Designing a helical minibinder against holo-[acyl-carrier-protein] synthase

A phenylalanine lay exposed on a β-sheet, among aliphatic side chains and a few serines and threonines. That sheet formed most of the binding site on the target, holo-[acyl-carrier-protein] synthase from Alphaproteobacteria. The binder was a 63-residue miniprotein with two helices joined by a loop. All structures and binding effects described here were computed rather than measured.

Target sequence: MIIGIGTDMTVTARIEASCQRLGNRFLDRIFTSAEQSESITRGSRRMDFLASRFAAKEAVWKAINADRQAVIALNEIEILPDPSGAPKVTLYGSALNVARAKGLKNWQIDISLSDESGLALAFVVFSAP

Starting binder: MTEEEYEAFLKRVRERLAEHNKNFLRTAKANGGDLSRAEYRRKRRELHEDIKEMVREFEEAHQ

Co-folded model of the target and the binder:
Amino acid sequence: MIIGIGTDMTVTARIEASCQRLGNRFLDRIFTSAEQSESITRGSRRMDFLASRFAAKEAVWKAINADRQAVIALNEIEILPDPSGAPKVTLYGSALNVARAKGLKNWQIDISLSDESGLALAFVVFSAP
Amino acid sequence: MTEEEYEAFLKRVRERLAEHNKNFLRTAKANGGDLSRAEYRRKRRELHEDIKEMVREFEEAHQ
Repeated sequence: MIIGIGTDMTVTARIEASCQRLGNRFLDRIFTSAEQSESITRGSRRMDFLASRFAAKEAVWKAINADRQAVIALNEIEILPDPSGAPKVTLYGSALNVARAKGLKNWQIDISLSDESGLALAFVVFSAP
Repeated sequence: MTEEEYEAFLKRVRERLAEHNKNFLRTAKANGGDLSRAEYRRKRRELHEDIKEMVREFEEAHQ
């Protein structure tokens, strides 16, 4: 059963500008340490990776928090590649509590990421049996 | 291209995303609160192709 969905779009150049202007304050507020470490392995694609995860976090936030009742920080939503390279969502803190409250033990997040000409796109479905 | 033209373009993209969300939820509700994996993939592909076309048209208009 679908509980919620979210989509988001992020301009990669704006993520890059925020990183340049604000440095670690921006990175630590939005991204987990694991996401920041993974971004470094991406070389010239680092900003594409960060923009993709920013869009993904916003889409997940919208999917689990459609009623806007919870305060959820974006660094409580972690998106890293699994062994196949596919994006895997892990929730912490308030994000995890909201997902458990709405989806109980068997909640599920499906995510798809793409990019087009400097736009990072994310599509999320939040569901439970 | 001006900043105003680019912001208007981004707004149209965000509106298309919002329209997708509304249509997706409406379809799921009509089908008992769910969609098949095939229908999910088709709706996502249609959205992605629409965004590609919007980007292409915007870029061509500003050459």

The binder's first helix ran along the target strand bearing Ile5, Thr7 and Met9, its loop met the target's N-terminus, and its second helix crossed the target's Leu121, Phe123 and Val125. Each round was compared with the reference, meaning the best design up to that point.

Round 1. Under Leu17Ala and Asn21Met, predicted affinity moved downward. Both positions sat in the first helix, where Leu17 had covered the target's Thr7, Asp8 and Met9, and Asn21 had touched Ile5 and hydrogen-bonded to Thr7. The variant could not be placed reliably on the target. Lost bulk or the lost hydrogen bond could have been responsible, and the starting design remained the reference.

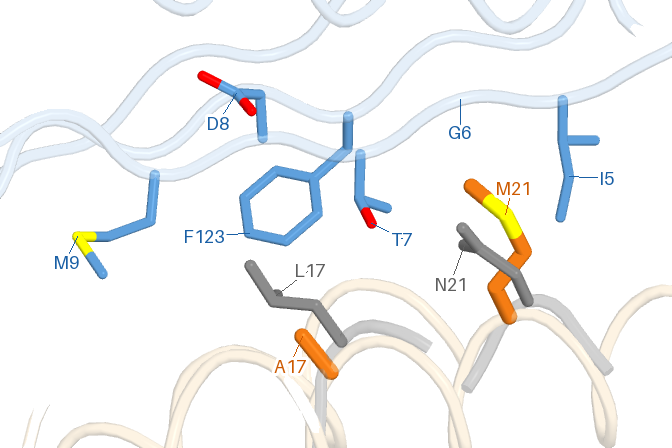
Leu17Ala and Asn21Met laid onto the earlier pose near Ile5, Thr7 and Met9, with old side chains gray, new ones orange and target residues blue. In every panel, a dashed line is a polar contact in that particular model; only those that persist from model to model count as bonds in the text.

Round 2. With Leu17Met and His48Phe included, the binder was predicted to outbind the reference. Met17 kept the contacts of the leucine. In the second helix, His48 had only grazed the target, whereas Phe48 lay against its Ser112, Leu113, Ser114, Leu121 and Phe123. Hydrogen bonds also appeared from the binder's Tyr40 and Lys52 to those serines. Better burial at position 48 seemed the likelier cause, though it was not isolated. Both replacements were carried forward.

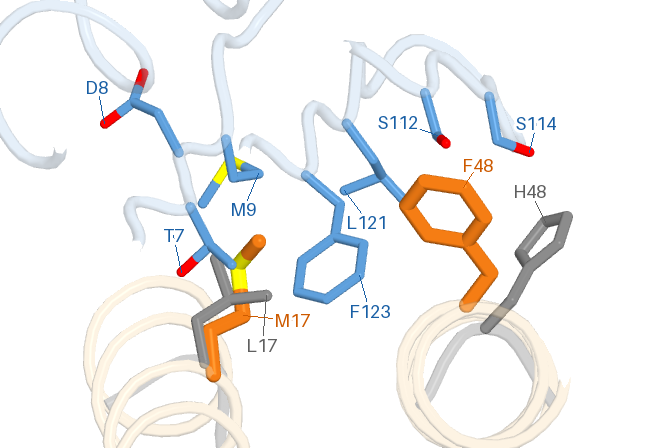
Leu17Met and His48Phe with the target's Thr7, Met9, Leu121 and Phe123.

Round 3. The sequence containing Leu10Ile and Phe48Leu was predicted to bind much more loosely. Leu10, in the first helix, had rested on the target's Met9 and Val11, and Phe48 had spanned the sheet. No dependable pose emerged. Leucine lacks the ring's broad face and β-branched isoleucine suits helices less well, so either could have contributed. Neither was kept.

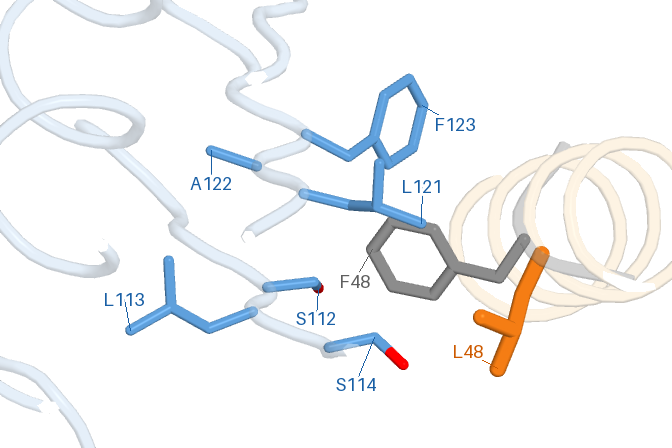
Phe48Leu laid onto the earlier pose near the target's Ser112, Leu121 and Phe123.

Round 4. Under Asp34Tyr, computed affinity rose. The aspartate, in the binder's loop, had made only glancing contact with the target's Met1 and Ile2. The tyrosine settled against Met1, presumably offering a better nonpolar surface to the methionine. This design became the reference.

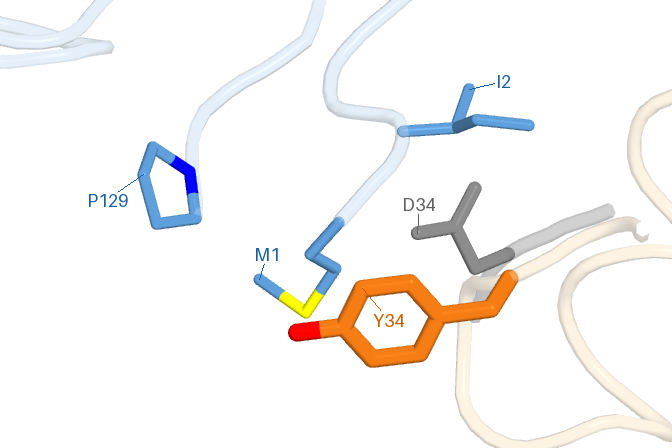
Asp34Tyr beside the target's Met1 and Ile2.

Round 5. With Asn21Ser and Arg44Phe, the binder was expected to underperform the reference. Ser21 touched the target's Ile5 but lost the hydrogen bond to Thr7, probably for lack of reach. In the second helix, Phe44 lay on the target's Ser112 and Phe123 as the arginine had, but could not hydrogen-bond to the serine. The binder's Lys52 also lost its bond to Ser114. The two effects could not be separated, and both replacements were dropped.

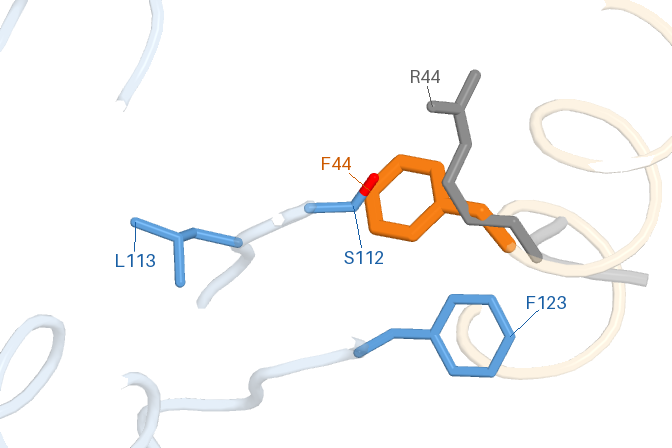
Arg44Phe over the target's Ser112 and Phe123.

Round 6. The sequence containing Tyr6Asn and Asn21Trp bound far more loosely in the prediction. Tyr6, early in the first helix, had merely brushed the target's Val11, Arg14 and Leu119, while Asn21 had bonded to Thr7. The variant had no trustworthy pose. A bulky indole so close to the strand was a plausible culprit, but the tyrosine might have mattered too. The reference stood.

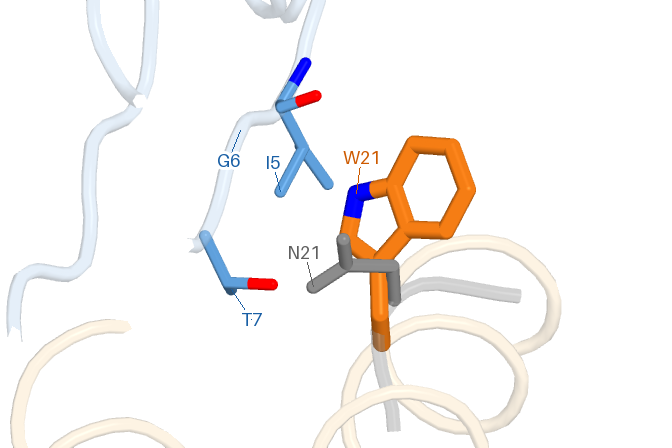
Asn21Trp near the target's Ile5, Gly6 and Thr7.

Round 7. Under Met17Arg and Val55Ala, modelled affinity fell. Arg17 hydrogen-bonded to the target's Thr7, including its backbone, but gave up methionine's contact with Met9 and brought a positive charge near the target's Lys62. In the second helix, Ala55 scarcely reached the target's Glu116, on which the valine had rested. Repulsion and lost packing probably outweighed the new bonds, and neither replacement was retained.

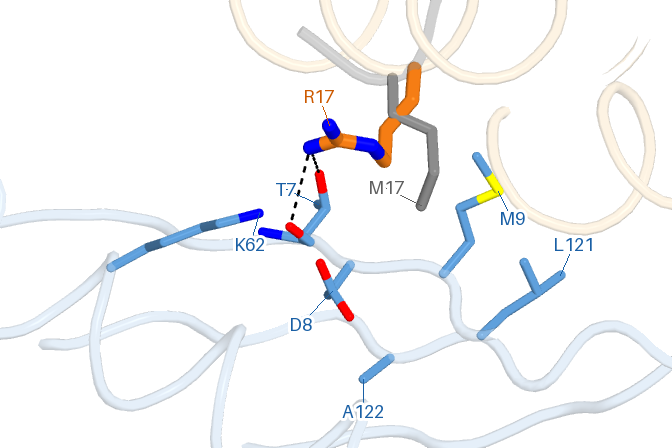
Met17Arg among the target's Thr7, Asp8, Met9 and Lys62.

Round 8. With Val13Ile and Arg44Tyr, the binder was predicted to track the reference closely. Ile13, in the first helix, met the target's Met9 just as valine had. Tyr44 stayed on the target's Ser112 and Phe123 without the arginine's hydrogen bond. Elsewhere, the binder's Arg37 and Tyr40 gained polar contacts with Asp110, while some packing on Phe123 and Val125 disappeared. These shifts may have cancelled, and the reference was unchanged.

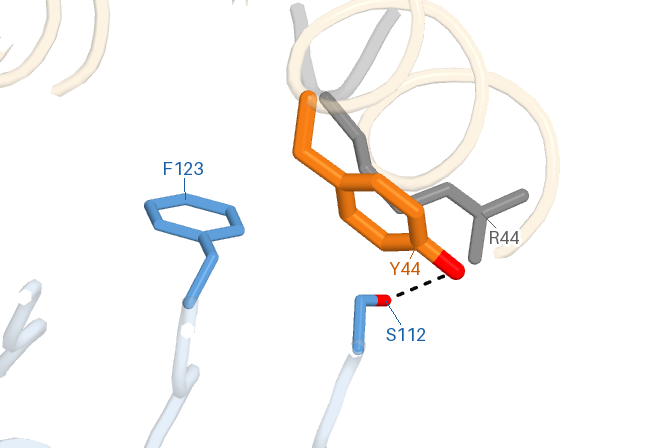
Arg44Tyr over the target's Ser112 and Phe123.

Round 9. The sequence containing Tyr40Arg was predicted to bind much more tightly. Near the start of the second helix, the tyrosine had bonded to the target's Ser112 and covered Phe123 and Val125; the arginine lay against Ile2 instead. The first helix gained contacts, with His20 on the target's Phe123, Leu25 on Gly4 and Ala28 on Ile2, although Tyr34 slipped off Met1. Removing the ring may have let that helix seat better, since the arginine's own contact hardly explained so large a gain. Arg40 was carried forward.

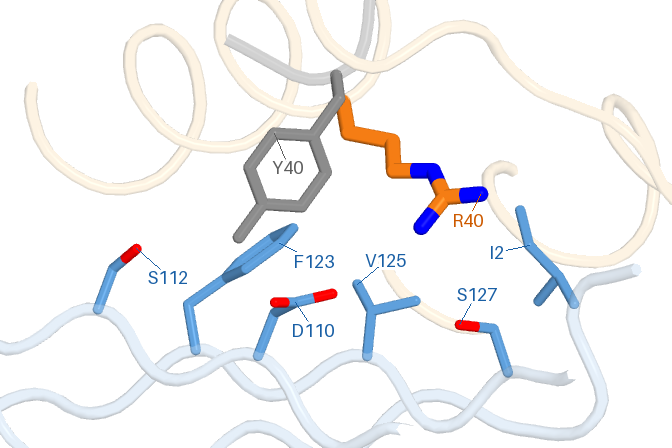
Tyr40Arg with the target's Ile2, Asp110, Ser112, Phe123 and Val125.

Round 10. Under Gly33Asp, predicted affinity dropped sharply. The loop kept its backbone hydrogen bond to the target's Ile2 and the aspartate added contact with Met1, while the binder's Arg44 lost its bond to Ser112. Those changes did not account for the size of the drop. Perhaps the loop needed a backbone conformation that glycine adopts most easily. Gly33 stayed.

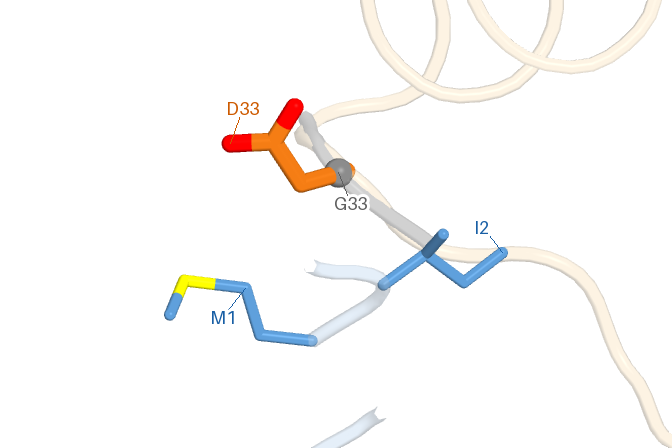
Gly33Asp beside the target's Met1 and Ile2.

Round 11. With Asn21Met and Tyr34Asp, the binder was expected to fall far short of the reference. Met21 kept contact with the target's Ile5 but lost Thr7 and its hydrogen bond, and the neighbouring His20, Phe24 and Leu25 each shed a contact. Asp34, unlike the now disengaged tyrosine, touched the target's Met1 and bonded to its backbone. The losses clustered around position 21, which suggested the methionine without proving it. The variant was set aside.

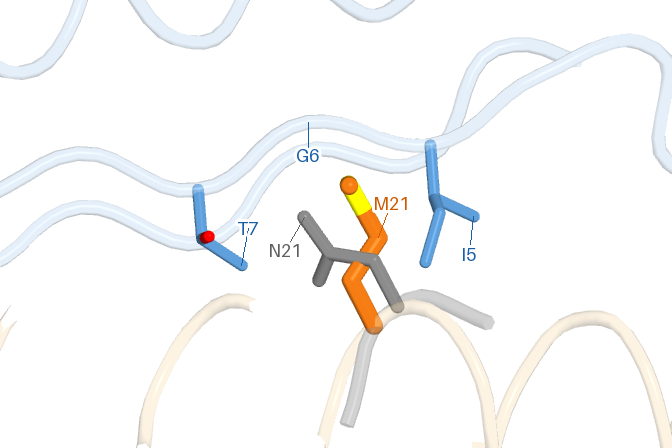
Asn21Met against the target's Ile5, Gly6 and Thr7.

Round 12. The sequence containing Asn21Ala and Arg40Tyr was computed to bind far more loosely. Ala21 reached the target's Ile5 but not Thr7. Tyr40 left Ile2 and returned to the target's Phe123 and Val125, and the contacts that His20 and Leu25 had gained in round 9 vanished. Undoing that round could alone have explained the decline, so the alanine's share was uncertain. Neither replacement was kept.

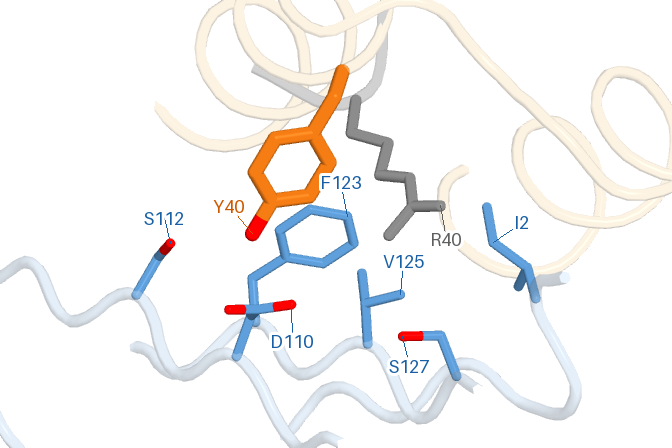
Arg40Tyr with the target's Ile2, Phe123 and Val125.

Round 13. Under Arg44Lys, predicted affinity barely moved. The lysine rested on the target's Ser112 and Phe123 but did not reproduce the arginine's hydrogen bond to the serine, and the binder's Tyr34 regained Met1. That bond therefore seemed to be worth little. The reference kept Arg44.

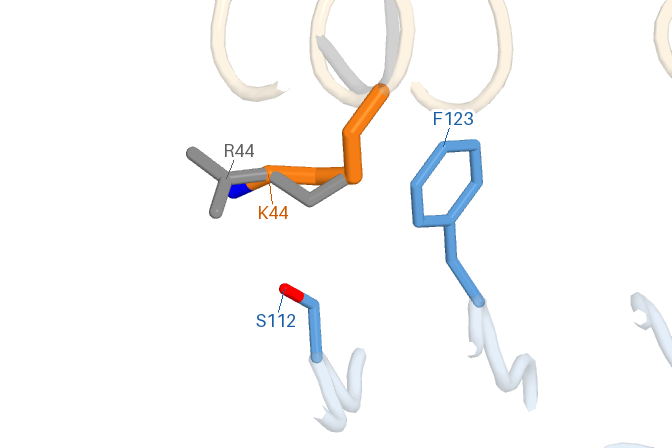
Arg44Lys over the target's Ser112 and Phe123.

Round 14. With Tyr34Asp and Arg44Ala, the binder was predicted to outbind the reference. Asp34 touched the target's Met1 and bonded to its backbone, where the tyrosine had no lasting contact. Ala44 gave up Ser112 but stayed on Phe123. The binder's Arg40 left Ile2 and bonded to the target's Ser127, Met17 reached Leu121, and Phe48 recovered Leu113. The small alanine may have let its neighbours settle, though the credit could not be divided. Both replacements were adopted, restoring the original residue at position 34.

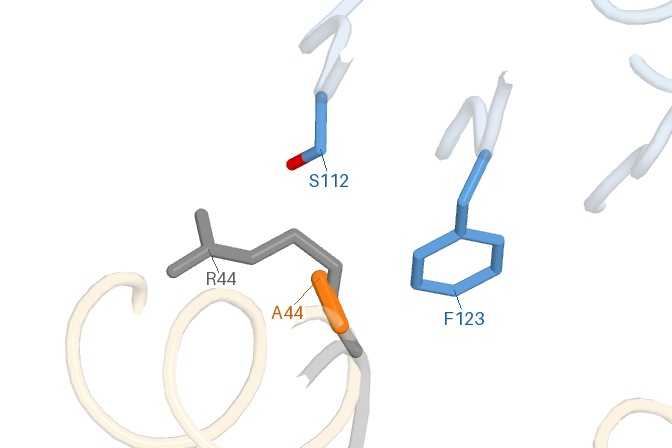
Arg44Ala over the target's Ser112 and Phe123.

Round 15. The sequence containing Ala28Asn and Leu35Glu bound more loosely in the prediction. Asn28, late in the first helix, made fuller contact with the target's Ile2 than alanine had. In the loop, however, Glu35 all but lost the leucine's hold on Ile2, and Asp34 came away from Met1. Surrounding an isoleucine with polar groups probably made a poor exchange, and both replacements were discarded.

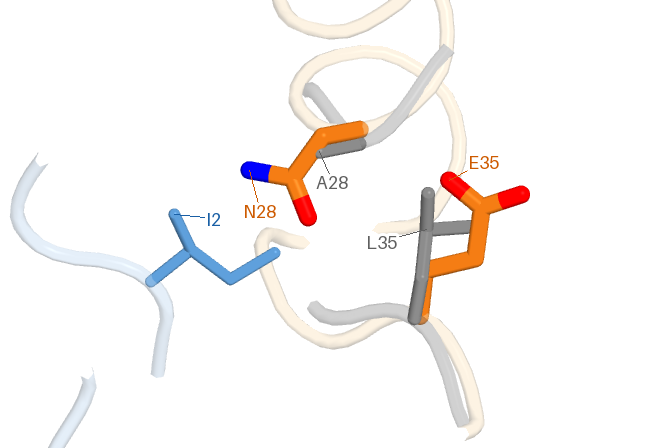
Ala28Asn and Leu35Glu around the target's Ile2.

Round 16. Under Arg40Lys and Phe48Met, computed affinity fell steeply. In the reference, Arg40 formed a salt bridge with the target's Asp110, lay on Val125 and bonded to Ser127. Lys40 kept the first two and touched Ile2, but missed the serine. Met48 lost the ring's contacts with the target's Leu113 and Phe123. The reach of the guanidinium and the breadth of the ring may both have mattered. The reference stood.

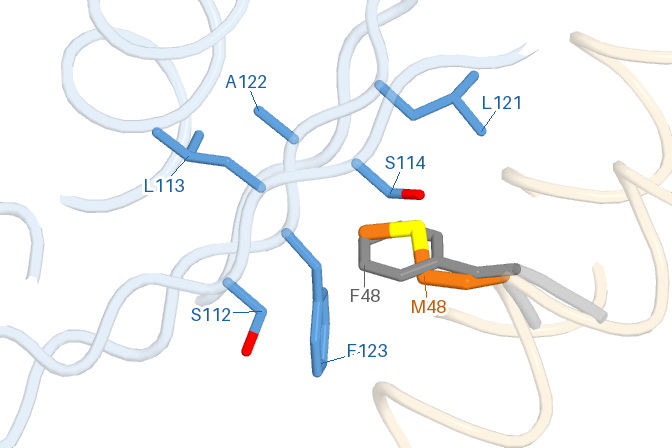
Phe48Met near the target's Ser112, Leu113, Leu121 and Phe123.

Round 17. With Phe24Leu and Gly32Ser, the binder was expected to underperform the reference by a wide margin. Phe24, in the first helix, had bridged the target's Ile2, Ile5, Phe123 and Val125, whereas leucine reached only Ile5 and Phe123. In the loop, Ser32 lost the glycine's faint contact with Met1. Reduced hydrophobic coverage was the more visible explanation, though serine might also have strained the loop. Neither was retained.

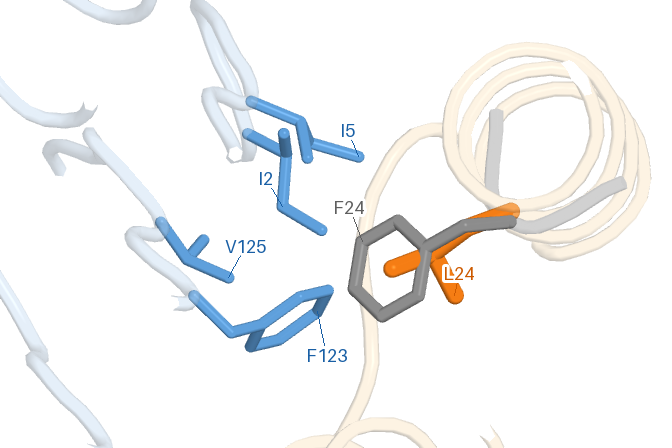
Phe24Leu among the target's Ile2, Ile5, Phe123 and Val125.

Round 18. The sequence containing Ala44Phe was predicted to bind more loosely. The ring added the target's Ser112 to alanine's contact with Phe123, but the binder's Phe48 lost Ser112, Arg40 lost its bond to Ser127, and Met17 left Leu121. In this setting the phenylalanine apparently gained contact at its neighbours' expense. Ala44 stayed.

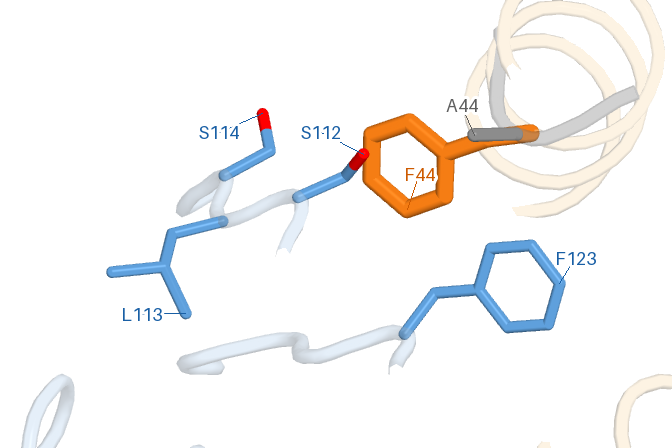
Ala44Phe over the target's Ser112 and Phe123.

The best design was therefore that of round 14, which differed from the start by Leu17Met, Tyr40Arg, Arg44Ala and His48Phe. It had a confidently modelled interface and was predicted to bind far better than the starting binder.

Final binder: MTEEEYEAFLKRVRERMAEHNKNFLRTAKANGGDLSRAERRRKARELFEDIKEMVREFEEAHQ

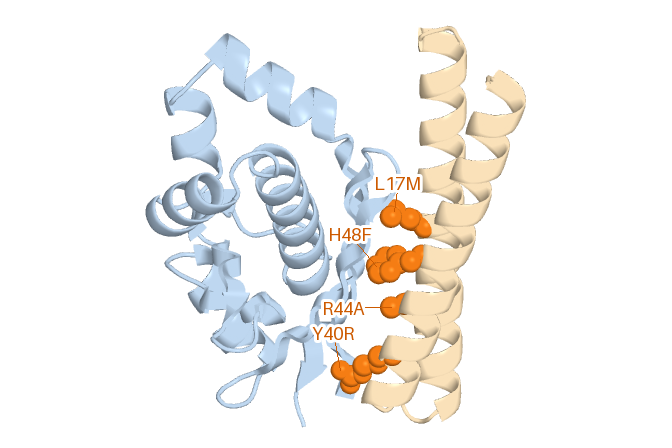
The whole final complex, with the target pale blue, the binder pale orange and side chains differing from the start as orange spheres.

The predictions favored a binder that covered the target's sheet with Phe24 and Phe48, both touching the target's Phe123, and with nonpolar residues at 10, 17 and 35 over Val11, Met9 and Ile2. They favored Asn21, hydrogen-bonded to the target's Thr7, since every variant without it fared worse, although each carried a second replacement. The clearest single preferences were arginine over tyrosine at 40, where it ultimately paired with the target's Asp110 and Ser127, and glycine over aspartate at 33. Position 44 tolerated several side chains, but alanine was preferred to phenylalanine, and the choice at 34 seemed to depend on its surroundings. On these predictions, the things to avoid were smaller side chains in place of the two phenylalanines, positive charge near the target's Lys62, polar groups crowding its Ile2, and bulk that displaced neighbouring contacts.